Scientist: A phenylalanine sticks out from a loop of the target, beside a hydrophobic patch formed by its helices. The target is YggX, an Fe(II) trafficking protein from Myxococcota, and the binder is a nanobody.

Target sequence: MNQARVVQCIKLGEELPGIPFQPLPTEFGKLLFEKVSMQAWQMWLRESPRLINTYRVDLQTAEGRAFLENQMKIFFGFEQGDMADTAWRPPEEG

Starting nanobody: QVQLVESGGGLVQPGRSLRLSCAASGYPVSWAYVAWYRQAPGKQRELVASIDYLGITEYADSVKGRFTISRDNGKNTVYLQMNSLKPEDTAVYYCNVGVPNYWGQGTQVTVSS

The predicted pose of the binder on its target:
């Protein structure tokens, strides 16, 4: 398996080494494989436990999985929107 | 380089169990969609069981209740526990990590009297 494959990373805006495997079997998983770099994927893997813990996401439910997938799409820029509060930019002035 | 090694196949009598292993190096299996496929002679390759990066599992109807996919992140290995084996389970079993057209040599499972 050739690890030298590069993608135009949607999150980081440059050509970078891609993920060597699809993380999901779906068409969205293929999109991640094609558009997201290894580096950006690692950023998501750091972020997703924060979301799961903060919102007590139950991955065994369709609702929990849909929430996390929606946040992933926003995180990488496939969809517009605001990340859940723990990941979004801090309020102005404190 | 990412490498995958399938093992654990063999010849067994009906009703017995086997555990297949898919050992990976170069990339954590917990970051990937990992699936077991099988192909019997003269048939198309079929999905048997899968686990995605979130740990969500799926099974083919023909094996549900008998086969269990699991992973050990410390050993970077995905397992397929195959219980109550039937002659119809005879096939070459392949581990795939969601890279199209990447297939190893697989591991042969033969279930016969």
């Amino acid at each position: 398996m050739n690890q030298a494959r590069v993608v135009q990373c949607i999150k980081l805006g440059e050509e970078l080494p891609g993920i060597p495997f699809q993380p999901l079997p779906t068409e969205f998983g293929k999109l991640l494989f094609e558009k997201v770099s290894m580096q950006a994927w690692q950023m998501w893997l750091r972020e997703s436990p924060r979301l799961i813990n903060t919102y007590r996401v139950d991955l065994q439910t369709a609702e929990g999985r849909a929430f996390l997938e929606n946040q992933m799409k926003i995180f990488f820029g496939f969809e517009q929107g605001d990340m859940a509060d723990t990941a979004w930019r801090p309020p102005e002035e404190g | 380089q990412v490498q995958l090694v399938e093992s654990g196949g063999g010849l067994v009598q009906p009703g017995r169990s086997l555990r297949l292993s898919c050992a990976a190096s170069g990339y954590p299996v917990s970051w990937a969609y990992v699936a077991w496929y099988r192909q019997a002679p003269g048939k198309q390759r079929e999905l048997v069981a899968s686990i995605d990066y979130l740990g969500i599992t799926e099974y083919a109807d023909s094996v549900k209740g008998r086969f269990t996919i699991s992973r050990d992140n410390g050993k970077n290995t995905v397992y397929l526990q195959m219980n109550s084996l039937k002659p119809e389970d005879t096939a070459v079993y392949y581990c795939n990590v969601g890279v199209p057209n990447y297939w190893g040599q697989g591991t042969q499972v033969t279930v016969s009297s």

How do they meet?

Colleague: The structures and all effects on binding are computed by a structure prediction model, so they are plausible guesses rather than measurements. Numbering runs sequentially along each chain, without an antibody scheme.

That phenylalanine is target F21, surrounded by binder V2, Y27, A32 and V97. Binder Y33 and Y53 form backbone hydrogen bonds with target Q22 and P23 in the same loop. Binder W31, Y53, L54 and I56 reach the helical patch.

Scientist: What happens with Y53D and L54I in CDR2?

Colleague: The mutant ranks lower than the start and has no reliable pose. Binder Y53 originally lies against target P23, L24, W41, L45 and M72 and hydrogen-bonds to W44, while binder L54 touches target L59 and L68. A short, charged aspartate probably suits that greasy pocket poorly, though L54I may contribute.

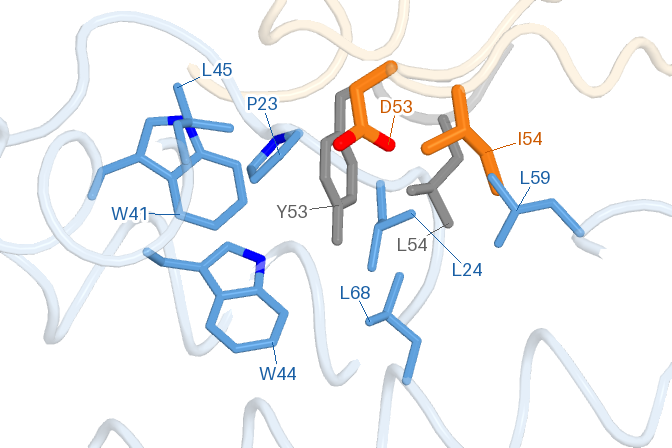
Y53D and L54I laid onto the earlier pose near target W41, W44 and L68, with old side chains gray, new ones orange and target residues blue. In every panel, a dashed line is a polar contact in that particular model; the text goes by what most predictions agree on, which may be fewer bonds.

Scientist: And Y53R with I56E, in the same loop?

Colleague: Predicted affinity is lower, and the placement is uncertain. Binder I56 starts against target L59 and R65. Glutamate could in principle pair with that arginine, but both substitutions put charge where there was hydrophobic packing, a likely cost.

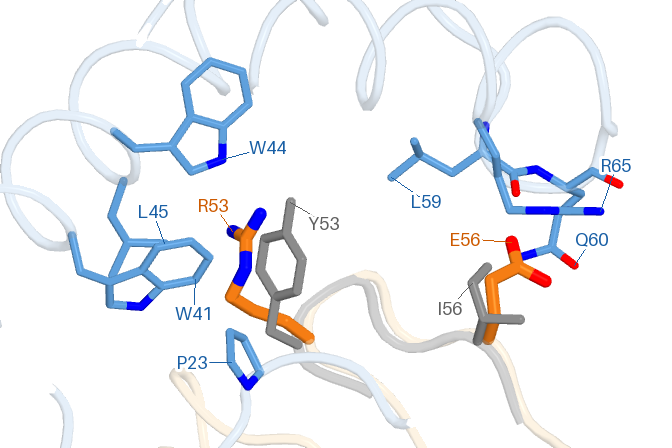
Y53R and I56E overlaid on the earlier pose, with target W41, W44, L59 and R65.

Scientist: What about G98T and Y102M in CDR3?

Colleague: They rank about level, so the start remains the current lead. Binder position 98 only grazes target Q22 either way, and position 102 trades target M1 for F21. Binder V99 gains a backbone hydrogen bond to target Q22, and binder P100 reaches target F21, yet these extra contacts bring no evident advantage.

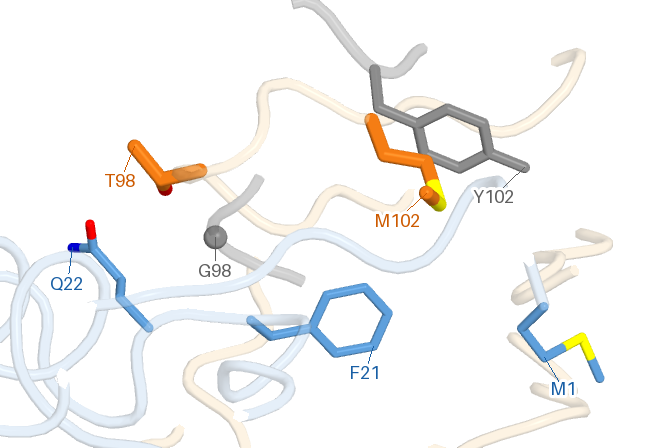
G98T and Y102M with target M1, F21 and Q22.

Scientist: Suppose Y33K in CDR1 accompanies Y53E.

Colleague: That comes out far behind in the prediction, without a dependable pose. The two tyrosines cover target P23, L24 and P25 and the adjoining pocket. Flexible, charged side chains presumably replace those rings badly.

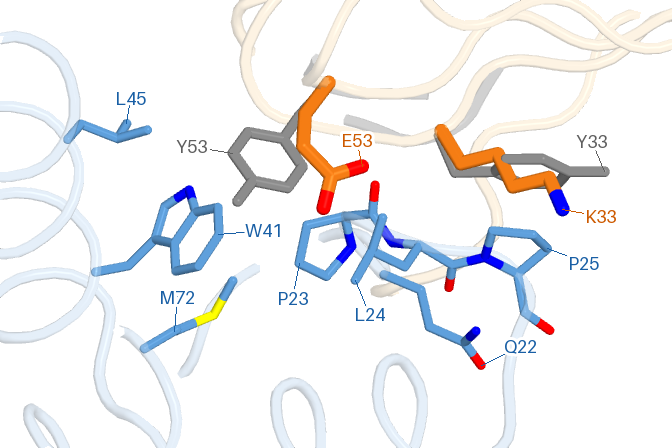
Y33K and Y53E laid onto the earlier pose, near target P23, L24, P25 and W41.

Scientist: How does W31F in CDR1 fare with I56A?

Colleague: It ranks lower, with no settled binding position. Binder W31 starts against target Q42 and L45, and binder I56 against target L59 and R65. Both side chains shrink, but their effects cannot be separated here.

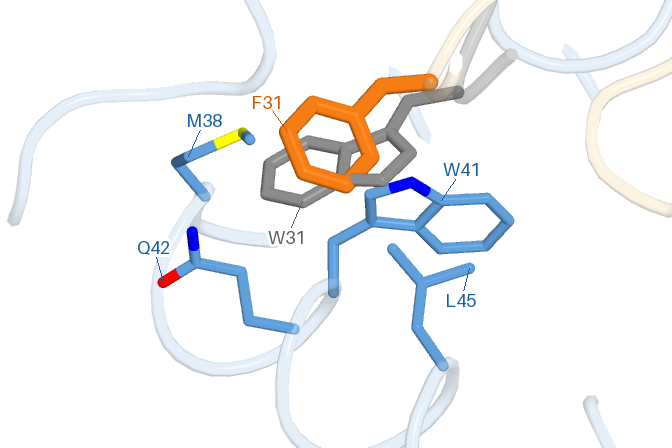
W31F with target M38, W41, Q42 and L45.

Scientist: And V29I with Y33F, both in CDR1?

Colleague: This mutant ranks far higher and becomes the current lead. Binder F33 keeps the backbone bond to target Q22 and lies against Q22, L24 and P25. Position 29 has no consistent target contact before or after. Elsewhere, binder W31 gains target W41, and binder V99 gains hydrogen bonds to target Q22. The loops may seat better, but neither substitution can take sole credit.

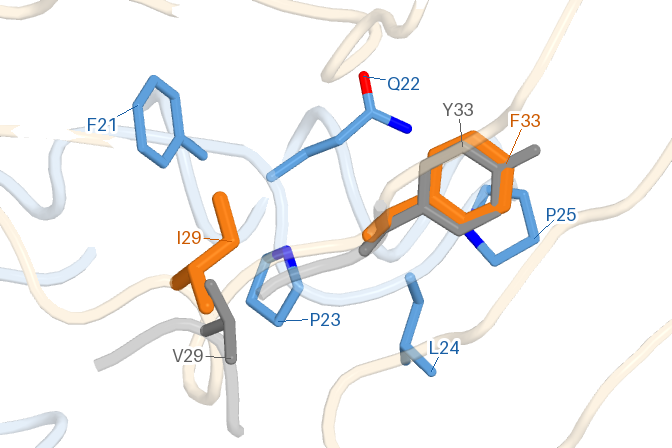
V29I and Y33F beside the target loop from F21 to P25.

Scientist: What does L54F do alone?

Colleague: Predicted affinity is higher, and F54 is carried forward. The ring keeps leucine's contacts with target L59 and L68 and adds L24 and R65, apparently bridging loop and helix more fully. Binder D52 also gains target P25, although a few contacts disappear, including that of binder Y53 with target L45.

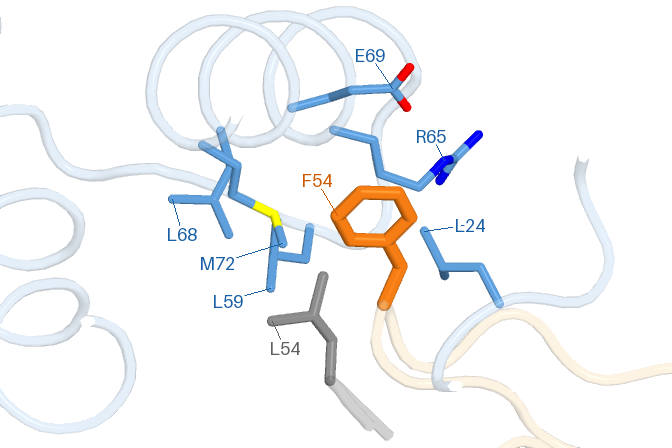
L54F among target L24, L59, R65 and L68.

Scientist: What follows from Y27V and W31M in CDR1?

Colleague: The pair comes out behind the current lead in the prediction. Binder V27 keeps target P20 and adds F21, but binder M31 touches only target W41, where tryptophan touches F21 and L45. CDR2 also loses contacts with target L24 and R65. Methionine may lack the breadth this surface needs.

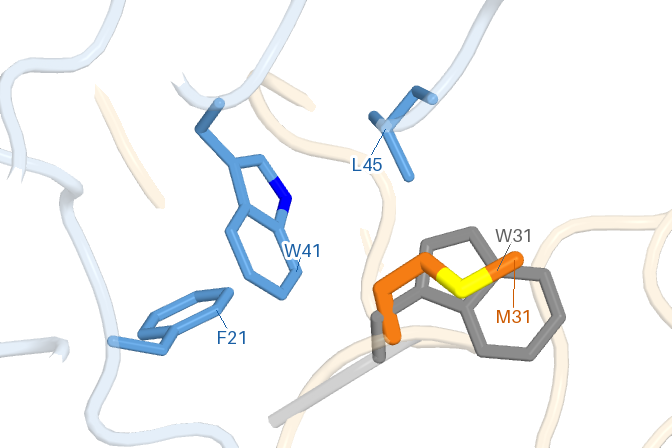
W31M with target F21, W41 and L45.

Scientist: And W31Y with the reversal F54L?

Colleague: It ranks far lower and cannot be placed with confidence. F54L undoes a favorable substitution, and tyrosine offers target F21 and L45 a smaller, more polar face than tryptophan. Both plausibly contribute.

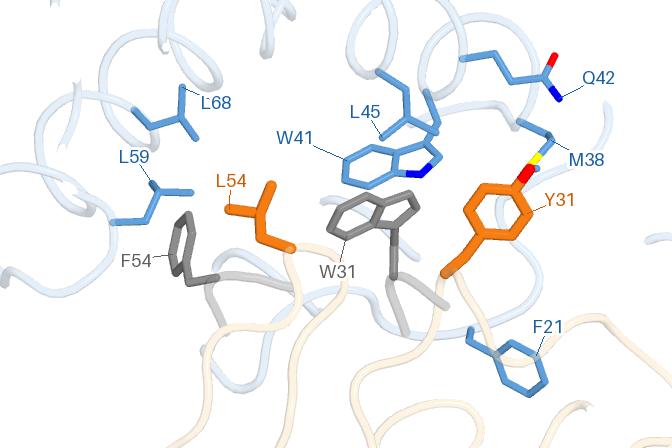
W31Y and F54L with target F21, L45, L59 and L68.

Scientist: How about D52M in CDR2 with P100A in CDR3?

Colleague: Predicted affinity is far lower, with no trustworthy pose. Binder D52 rests against target L24 and P25, whereas binder P100 only brushes target P20 and F21. Aspartate and proline often set loop shape, so the cost may be conformational.

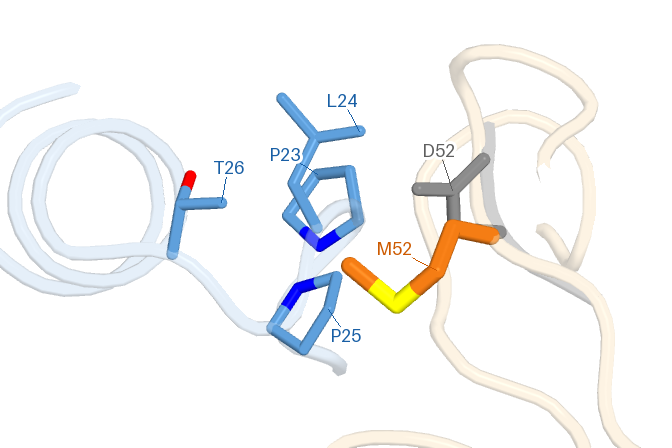
D52M superimposed on the earlier pose beside target P23, L24, P25 and T26.

Scientist: What if W31F and Y53R are combined?

Colleague: The mutant falls far behind in the prediction, and its pose is unresolved. The ring facing target F21 and L45 shrinks, while arginine would bring charge into the pocket around target W41 and M72. Burying that charge is probably costly.

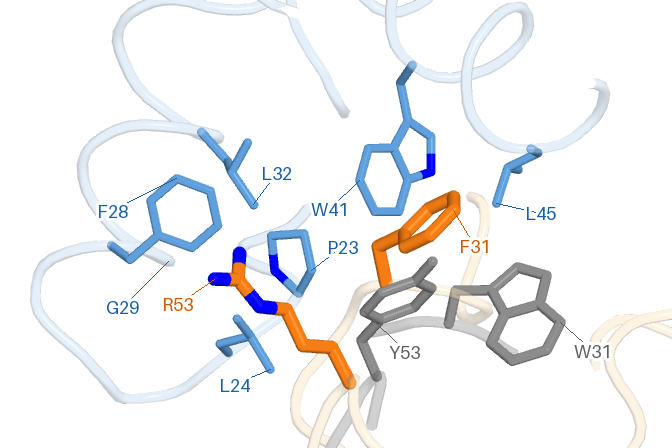
W31F and Y53R laid onto the earlier pose, with target P23, L24, W41 and L45.

Scientist: And Y27Q with I56A?

Colleague: That ranks higher, and both join the current lead. Binder Q27 touches target P20 and F21, where tyrosine touches only P20, and binder A56 all but lets go of target R65. Target L45 now meets binder Y53 instead of W31. Smaller side chains at the edges may let the center settle, but I56A also appears in a lower-ranked mutant, so its own value is unclear.

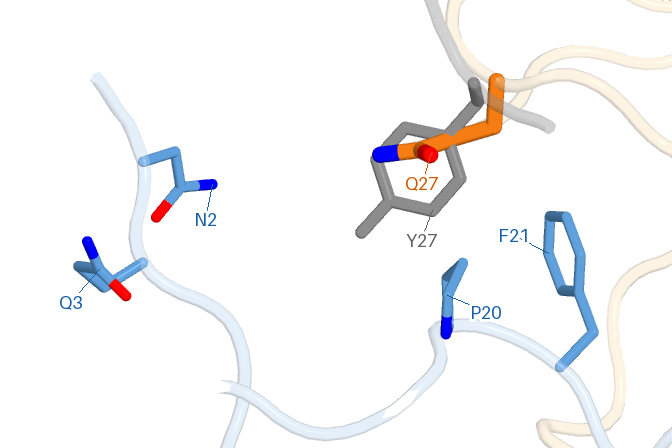
Y27Q with target N2, Q3, P20 and F21.

Scientist: What does reverting with F33Y do?

Colleague: Predicted affinity is about unchanged, so the binder keeps F33. Tyrosine retains the backbone bond to target Q22 and the contact with P25, and adds L24. The hydroxyl seems unimportant here, which hints that V29I matters in the earlier gain, though the background differs.

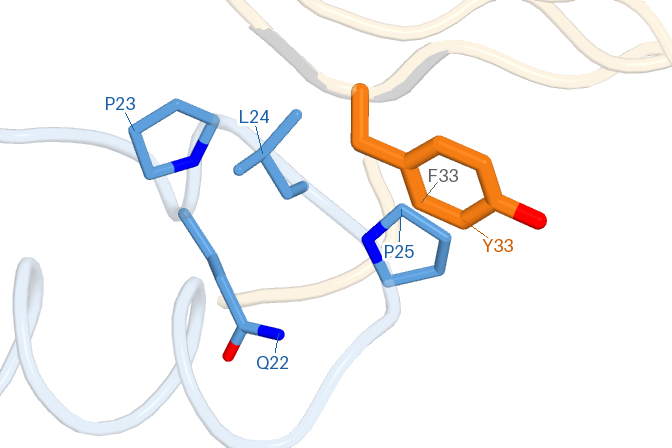
F33Y with target Q22, P23, L24 and P25.

Scientist: And F33Y together with E58K in CDR2?

Colleague: It comes out roughly even, and the current lead stays. Either ring keeps the contacts with target Q22 and P25. Binder position 58 makes no lasting target contact with either charge, which may explain the tolerance.

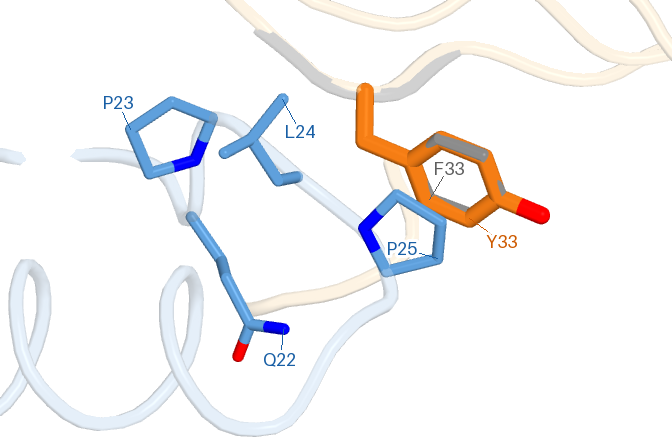
F33Y beside the target loop from Q22 to P25.

Scientist: What about W31R with A56W?

Colleague: This mutant ranks lower. In the current lead, W31 nestles among target I19, P20, F21, P23, M38 and W41, whereas arginine reaches only L45. Binder W56 meets target Q60 and R65, but that outlying contact apparently cannot make up for the lost central packing.

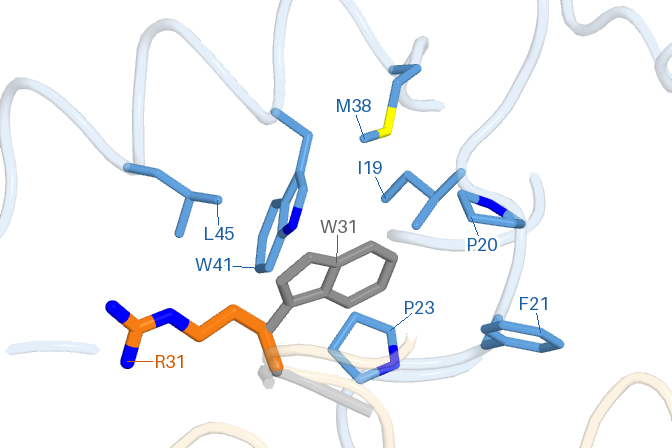
W31R with target I19, F21, M38, W41 and L45.

Scientist: How do D52E and F54L fare?

Colleague: They come out far behind in the prediction, with no convincing pose. Leucine removes the ring lying against target L24, R65, L68, E69 and M72, and the longer glutamate may fit poorly beside target L24 and P25. Even conservative substitutions can be costly together.

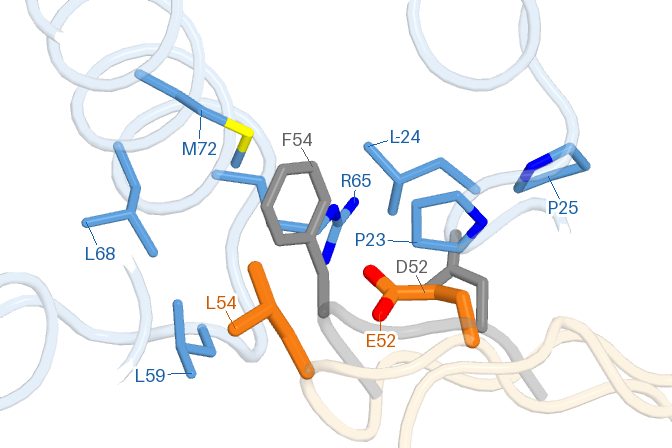
D52E and F54L with target L24, P25, R65, L68 and M72.

Scientist: And P28V with F33S in CDR1?

Colleague: Predicted affinity is lower. Binder position 28 hardly reaches target F21 in either form. Binder S33 keeps the backbone bond to target Q22 but touches L24 instead of P25. Losing the ring against that proline, or the stiffness of binder P28, could account for it.

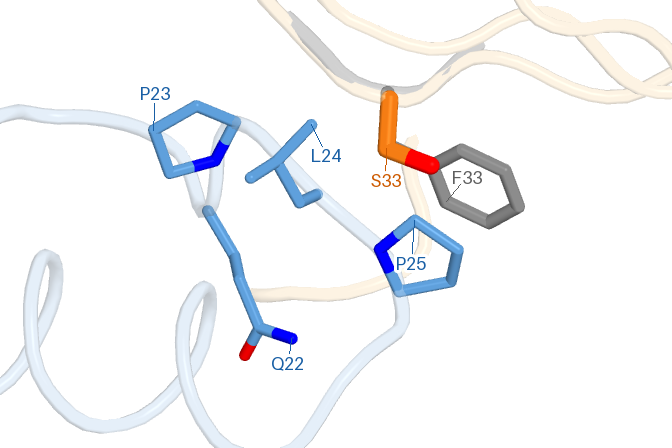
F33S with target Q22, P23, L24 and P25.

Scientist: What does Y53F do alone?

Colleague: It ranks far lower. Phenylalanine keeps the backbone bond to target P23 and all of tyrosine's packing partners, but lacks the hydroxyl that bonds to target W44. Binder Q27 also loses target P20. With just one substitution, the missing hydrogen bond is the likeliest cause, perhaps because it leaves the indole NH of target W44 buried without a partner.

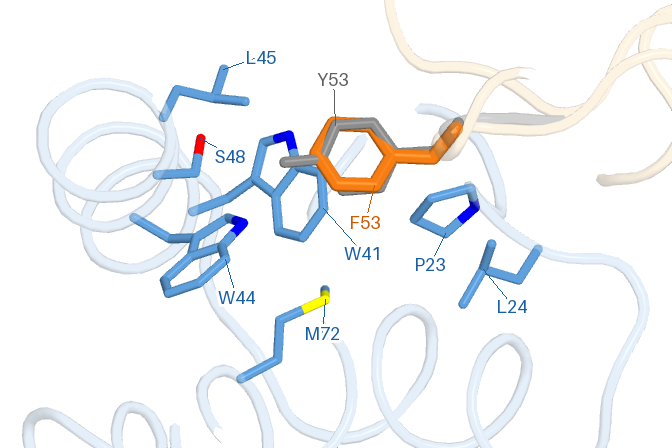
Y53F with target P23, W41, W44, L45 and M72.

Scientist: And Y53F paired with Q27M?

Colleague: Predicted affinity is again far lower. Binder M27 touches target P20 and F21 as glutamine does. Binder F53 lacks the bond to target W44 and also loses L24 and M72, while binder W31 shifts from target F21 and P23 toward Q42 and L45. The missing hydroxyl remains the probable cause.

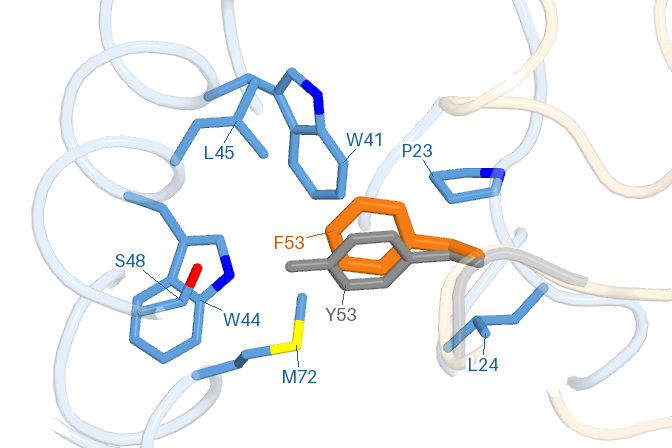
Y53F among target L24, W41, W44, S48 and M72.

Scientist: Which design is best overall?

Colleague: The one carrying Y27Q, V29I, Y33F, L54F and I56A. It ranks far higher than the start, and its interface is predicted with confidence.

Final nanobody: QVQLVESGGGLVQPGRSLRLSCAASGQPISWAFVAWYRQAPGKQRELVASIDYFGATEYADSVKGRFTISRDNGKNTVYLQMNSLKPEDTAVYYCNVGVPNYWGQGTQVTVSS

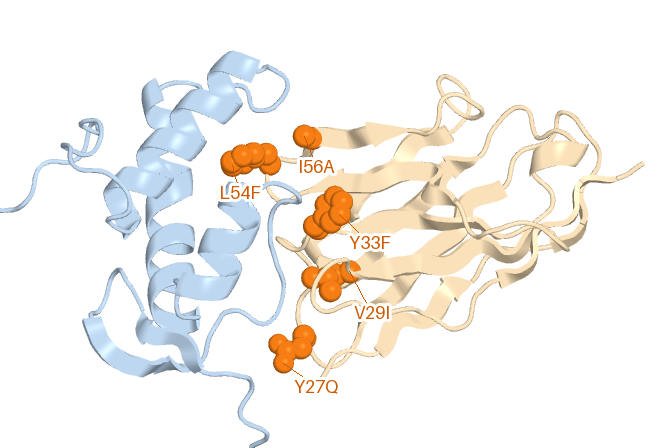
The whole final complex, with the target pale blue, the binder pale orange and side chains that differ from the start as orange spheres.

Scientist: What does this target want from a binder?

Colleague: The predictions favor aromatic packing anchored by a few hydrogen bonds. The clearest evidence is for tyrosine at binder position 53, filling the pocket and bonding to target W44, and phenylalanine at 54, spanning target L24 and the helix around L68. Paired substitutions also suggest keeping the binder's broad W31 and short D52, and either phenylalanine or tyrosine at 33 against target P25.

The modelled backbones of binder residues 33, 53 and 99 hold target Q22 and P23, while binder Q27, I29 and CDR3 enclose target F21. Alanine suffices at binder position 56. The predictions disfavor charge or a missing hydroxyl at 53 and a return to leucine at 54, and, less certainly, replacing binder W31 or D52 or giving up the ring at 33.